Nanobody mutations against a Paraburkholderia immunity protein

The target is a contact-dependent growth inhibition system immunity protein from Paraburkholderia.

Target sequence: MNMIYKNLDEFLGAYFHQDWSEDEPTADRIVNKYLSEWPRGDALLALRELEDLLSKNHDETKLRELLDEMGCYYDPSGDAMTCTSWLSNVREKMATRLLE

Starting nanobody (both chains are numbered sequentially): QVQLVESGGGLVQTGGSLRLSCAASGRIHHHFDMGWFRQAPGKEREFVSSIRGSDGSIFYANSVKGRFTISRDNAKNTVYLQMNSLKAEDTAVYYCAAFAVVGRDNPGKITHAYWGQGTQVTVSS

The predicted pose of the binder on its target:
Amino acid sequence: MNMIYKNLDEFLGAYFHQDWSEDEPTADRIVNKYLSEWPRGDALLALRELEDLLSKNHDETKLRELLDEMGCYYDPSGDAMTCTSWLSNVREKMATRLLE
Amino acid sequence: QVQLVESGGGLVQTGGSLRLSCAASGRIHHHFDMGWFRQAPGKEREFVSSIRGSDGSIFYANSVKGRFTISRDNAKNTVYLQMNSLKAEDTAVYYCAAFAVVGRDNPGKITHAYWGQGTQVTVSS
């Protein structure tokens, strides 16, 4: 369990589990599913944790390690994205949907 | 893919005991709870017991509280259900599950679940 990013860990581990593609056909739709189901207040905490994570400017190796630690089975390279670019896109979607 | 394999079911007399086991293959994230549900003939599947993955909290349905004990061996990725003082009403197919709930409720809305094939428990007088 990642105690620093508890809410982000819950998001990624529950929604990007080993068989995430059985739930939705794309990672983007998985993020939509989370935002439609998860309590807004807790999702806002996850958004703030994601922003802090991105502010650390970790390299791709460290980001992959953190994603693995948080149970994220999605691999952005399969969609021609870096972990950084994917997580930045996730942050933007969450911010748009939660802070509207 | 996570796979769950139950064992330990069988025929037992009223008042007897059985111990069910469920071994999980693959990694199960700590947000996933592990536990047991059961389904008797002609009835809907019902919750029996679970262990919360994040903090180890244990939950029981009222109908089994005091008679059933759930436990987990994290090193073996295995959950157990000790069933004592069995009654005819406990007759059912018992299913192991690994399931993720929305938020922190228990029981709560399940966003994803892995199910075992089930093991029959029959309690006879």

All structures and binding outcomes here are computed, and none comes from an experiment.

1. In the nanobody's CDR1, F32 rests against the target's H17, so what does F32I do? The candidate is predicted to bind worse than the start, which remains the running best. It has no reliable modelled position on the target, perhaps because a branched side chain cannot replace a flat ring against histidine.

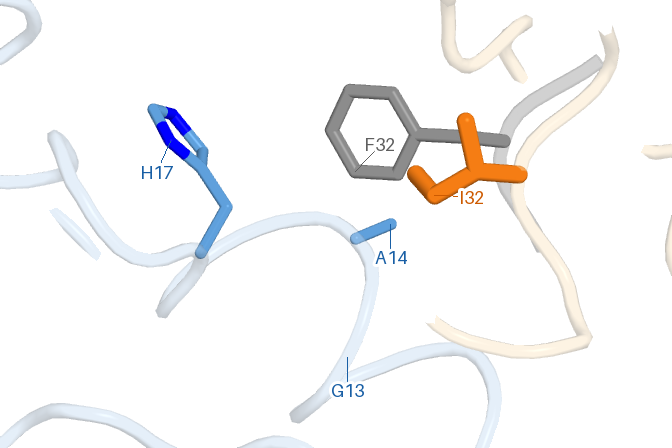
F32I near the target's G13, A14 and H17, with the old side chain gray, the new one orange and target residues blue. Each close-up shows one of several predicted models, with close polar atoms joined by dashes; some don't hold up in repeat predictions, and the text doesn't count them.

2. What about V101P with T111R in CDR3, where V101 grazes the target's W38, and T111 lies against Y15 and hydrogen-bonds to K33 and E37? The pair is expected to hurt and is dropped. The binding arrangement becomes uncertain. Proline may distort the loop, or arginine may crowd the site near K33.

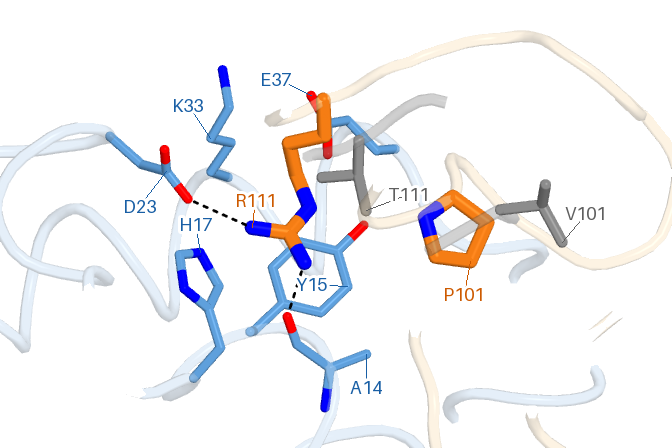
T111R and V101P with the target's Y15, K33 and E37.

3. R27 in CDR1 skims the target's Q18, D68, E69, G71 and Y73, while S54 in CDR2 brushes M1. How does R27P with S54T fare? This is expected to be a weaker binder, so the start stands. T54 settles against M1, but P27 makes no consistent contact. The binder's H29 trades packing against D9 and G13 for G71, and H31 leaves W38, suggesting an unfavorable shift in CDR1.

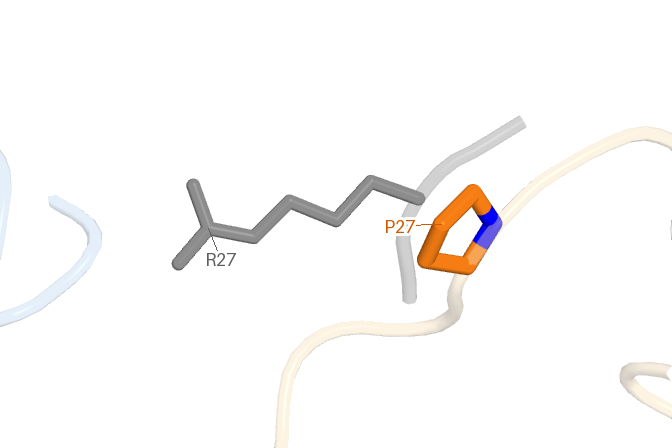
R27P, with the old binder laid onto the new pose and no target residue close enough to draw.

4. What follows from H30Y, at a CDR1 histidine that touches the target's M1 and hydrogen-bonds to D9? The mutation is predicted to be helpful, giving a new running best. Y30 keeps those contacts and adds hydrogen bonds to the backbone of M1 and E69, probably through its longer reach and hydroxyl. The neighboring H31 also engages D9, while H29 loses some contacts.

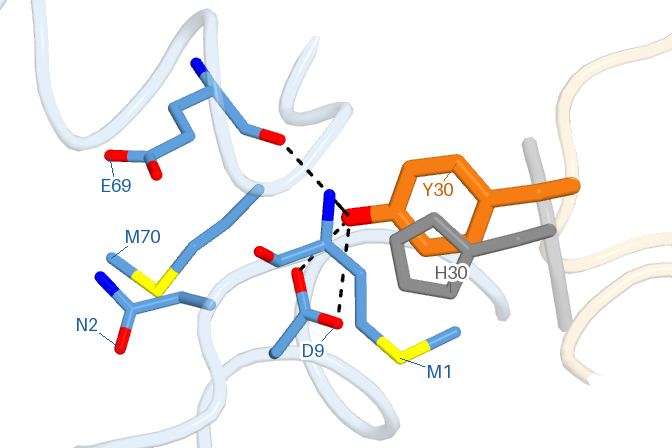
H30Y with the target's M1, D9 and E69.

5. The binder's H31 now hydrogen-bonds to the target's D9 and M70 backbone and touches G13, while S54 still only brushes M1. What do H31S and S54R do together? The candidate is predicted to bind better, and both are carried forward. S31 fits against G13 and hydrogen-bonds to its backbone. R54 lies along M1, D9 and E10, forming a salt bridge and a backbone hydrogen bond with D9. A positive charge plausibly suits this acidic patch, though either mutation could be contributing.

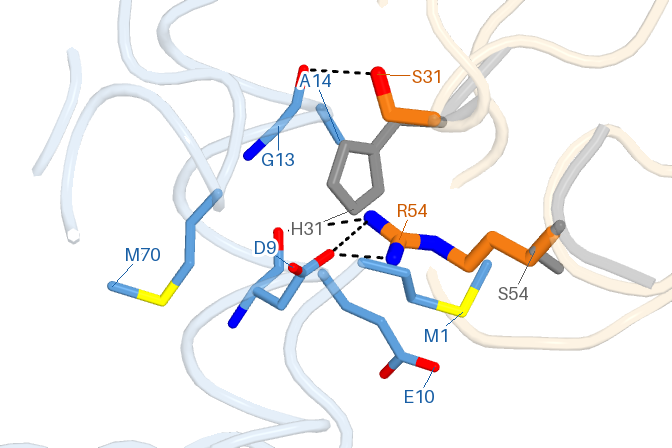
H31S and S54R with the target's M1, D9, E10 and G13.

6. Y30 links the target's M1, D9 and E69, and K109 in CDR3 forms a salt bridge with E37. What happens with Y30F and K109A? Predicted binding is far worse, and neither is kept. No dependable placement emerges. Losing the hydroxyl, the charge or both may be responsible.

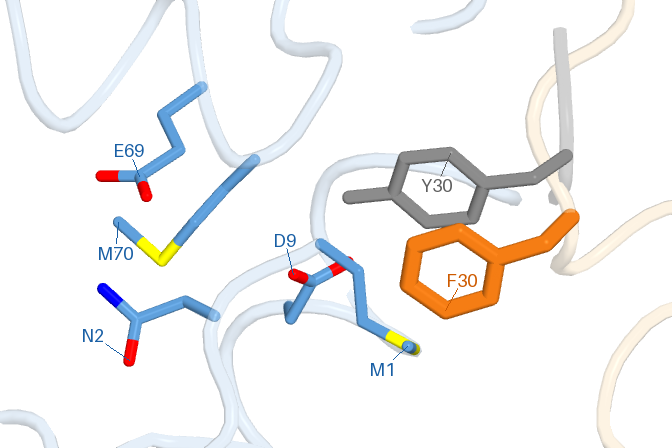
Y30F with the target's M1, D9 and E69.

7. How does R54F with G103A compare, given that R54 pairs with the target's D9 and G103 in CDR3 lightly touches W38 and P39? The pair is predicted to be very harmful and is set aside. The complex cannot be modelled with confidence. Phenylalanine offers the acidic patch no charge, and alanine may restrict a turn that needs glycine.

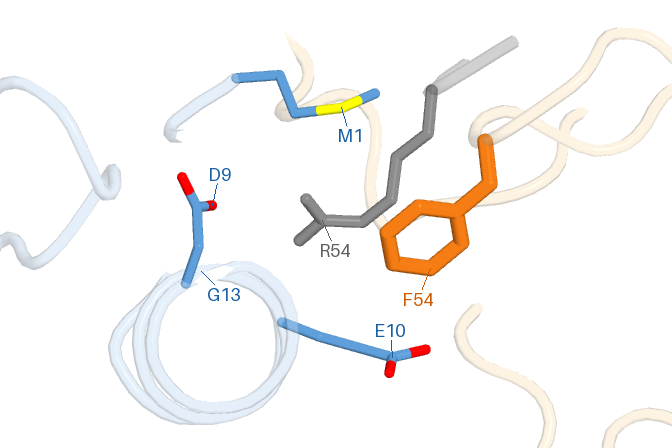
R54F with the target's M1, D9 and E10.

8. S31 sits against the target's G13, and R54 spans M1, D9 and E10. What comes of S31T with R54H? The result is expected to be a much weaker binder, leaving the running best unchanged. T31 touches E10 instead of G13, H54 only grazes M1, and the binder's Y30 loses its bonds to the target backbone. Histidine is likely too short and too weakly charged, and threonine's extra methyl may displace CDR1.

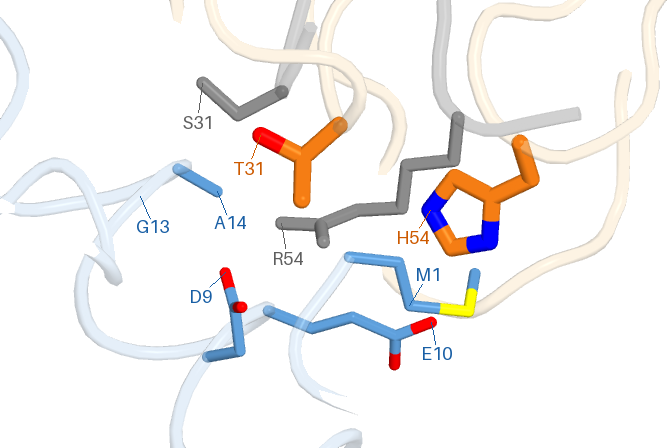
R54H and S31T with the target's M1, D9, E10 and G13.

9. In CDR3, V102 leans on the target's E37 and W38, while T111 touches Y15 and hydrogen-bonds to K33 and E37. What is the effect of V102I with T111I? Together they are expected to help, and they join the running best. I102 keeps the same partners, and I111 stays against Y15 without the hydrogen bonds. More nonpolar surface beside the aromatic rings may outweigh that loss, though neither mutation is tested alone.

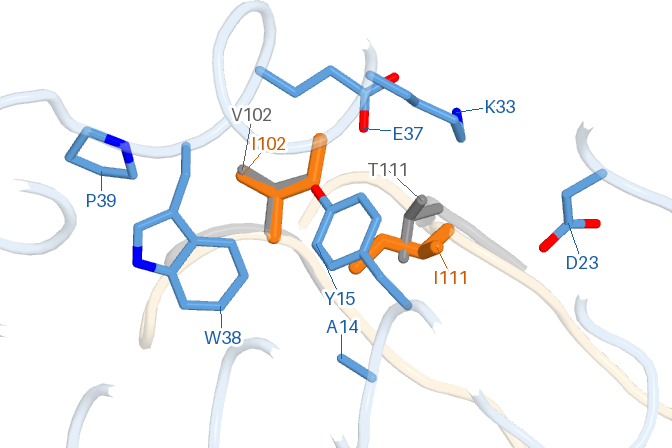
T111I and V102I with the target's Y15, K33, E37 and W38.

10. What about S31G with Y114F, where S31 bonds to the target's G13 backbone and Y114 in CDR3 touches and hydrogen-bonds to D19? The candidate is predicted to bind far worse and goes no further. G31 has no lasting contact, while F114 lies against H17 and D19 with no hydrogen bond. The binder's H29 and Y30 also lose bonds to the target backbone, so a looser CDR1 may add to the cost.

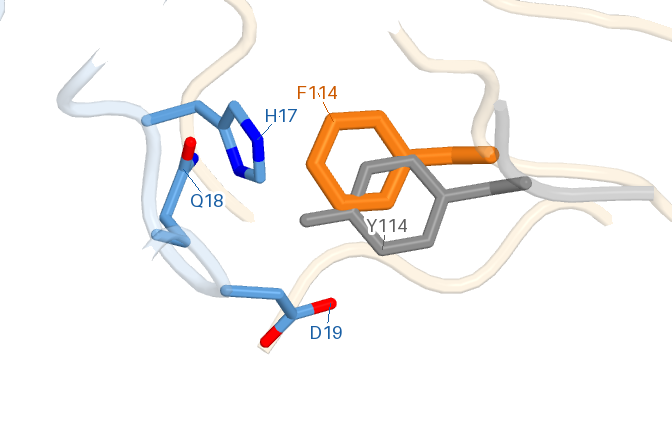
Y114F with the target's H17, Q18 and D19.

11. Y30 holds the target's D9 and the backbone of M1 and E69, so how does Y30W do? It is expected to hurt, and tyrosine stays. W30 covers M1, K6, D9 and E10 and still bonds to D9, but the backbone bonds disappear. The binder's H29 lets go of E69 and G71, while Q1 and R27 gain hydrogen bonds. The larger ring seems to push CDR1 into a less favorable position.

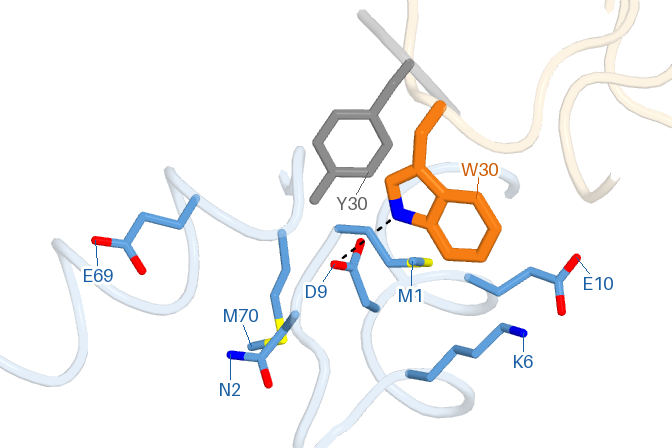
Y30W with the target's M1, K6, D9, E10 and E69.

12. What does R54G do at the arginine lying across the target's M1, D9 and E10? It is predicted to be very harmful and is discarded. The nanobody's placement becomes uncertain. As the only mutation here, it suggests that the arginine's packing and salt bridge are a major support.

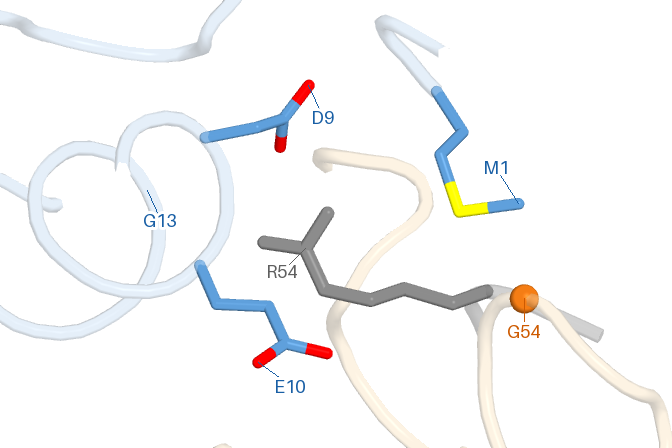
R54G with the target's M1, D9 and E10.

13. How does Y30K fare in place of the tyrosine bridging the target's M1, D9 and E69? A much weaker binder is expected, so the running best holds. K30 touches M1 and forms a salt bridge with D9, but makes neither backbone bond. Charge apparently cannot replace a rigid ring that positions a hydroxyl.

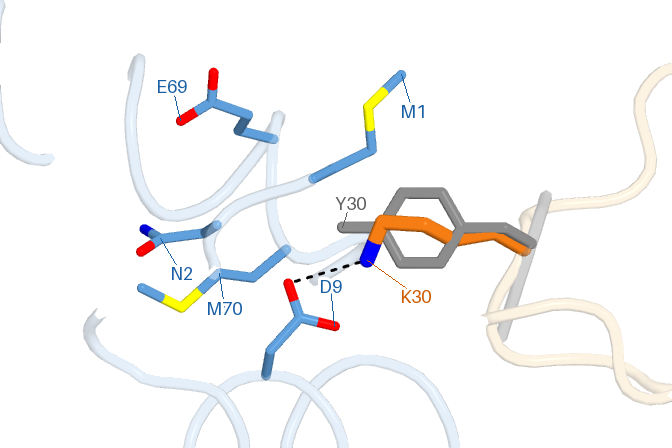
Y30K with the target's M1, D9 and E69.

14. What if Y30M replaces that same link to the target's M1, D9 and E69, while I102V restores valine against E37 and W38? The candidate is predicted to bind worse and is not kept. V102 retains both partners, but M30 touches only M1. The lost hydrogen bonds are a likely cause, though the smaller valine may share in it.

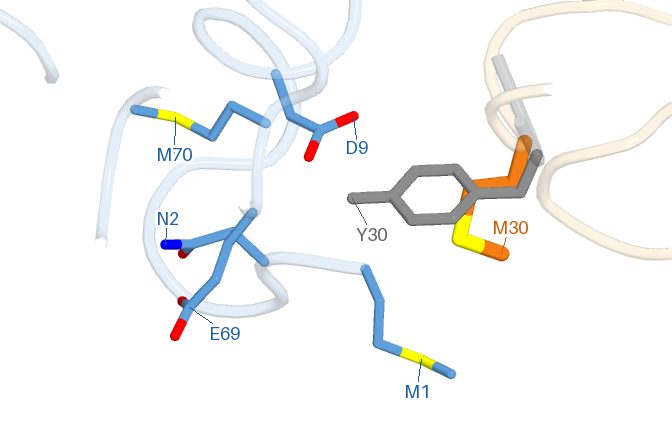
Y30M with the target's M1, D9 and E69.

15. And R54K, at the arginine that grips the target's D9 through both side chain and backbone? This is expected to hurt greatly, so arginine remains. K54 forms a salt bridge with E10 but leaves D9 and M1, and the binder's H29 and Y30 lose their bonds to E69. The site probably needs arginine's reach and broad hydrogen-bonding tip as well as its charge.

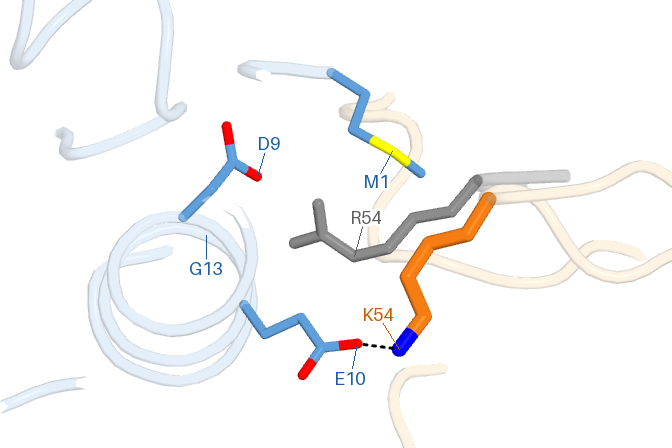
R54K with the target's M1, D9 and E10.

16. In CDR3, I111 rests on the target's Y15, while H112 contacts H17, E22 and D23 and hydrogen-bonds to D23. What do I111Q and H112T bring? Predicted binding is much worse, and both are dropped. No trustworthy arrangement is found. Glutamine may suit Y15 less well, and threonine may be too short to reach D23.

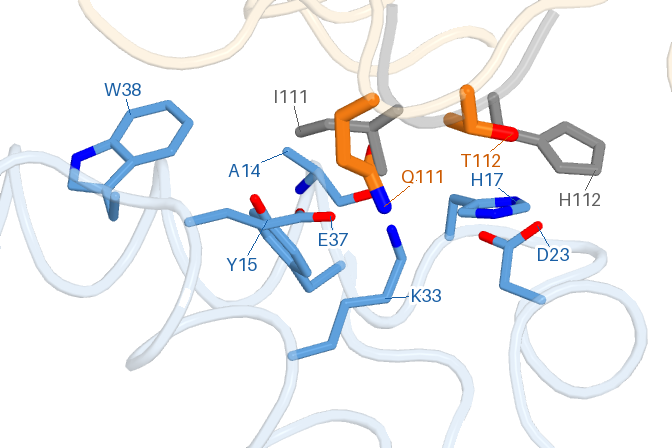
I111Q and H112T with the target's Y15, H17 and D23.

The overall best is candidate 9, carrying H30Y, H31S, S54R, V102I and T111I. It is predicted to bind far better than the start, with a confidently modelled interface.

Final sequence: QVQLVESGGGLVQTGGSLRLSCAASGRIHYSFDMGWFRQAPGKEREFVSSIRGRDGSIFYANSVKGRFTISRDNAKNTVYLQMNSLKAEDTAVYYCAAFAVIGRDNPGKIIHAYWGQGTQVTVSS

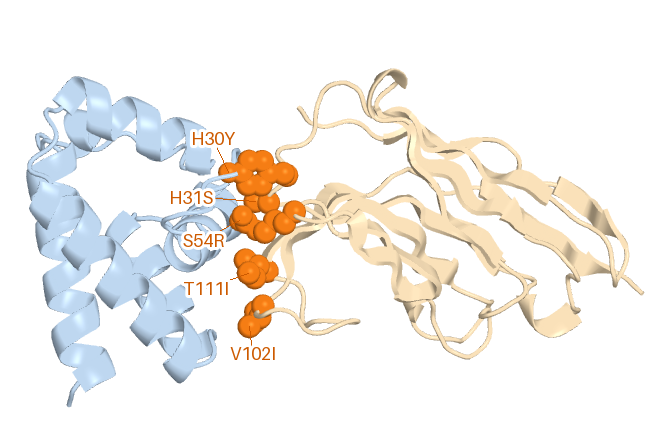
The final complex, with the target pale blue, the binder pale orange and side chains that differ from the start as orange spheres.

The predictions favor a binder that holds the target's M1, D9 and E10 patch with arginine at 54 and tyrosine at 30, the tyrosine also reaching the E69 backbone. They favor phenylalanine at 32 against H17 and, on evidence from paired mutations, a small serine at 31 against G13 and isoleucines at 102 and 111 beside W38 and Y15. The binder's H112 and Y114 supply hydrogen bonds to D23 and D19, while R104, never varied, forms salt bridges with E10 and D42.

The predictions disfavor lysine or tryptophan at 30, lysine or glycine at 54, and isoleucine at 32. Proline at 27 or 101 and removal of the hydroxyl at 30 or 114 also look risky, though each is tried only alongside another mutation. On this acidic surface, shape and hydrogen-bond geometry appear to matter alongside charge.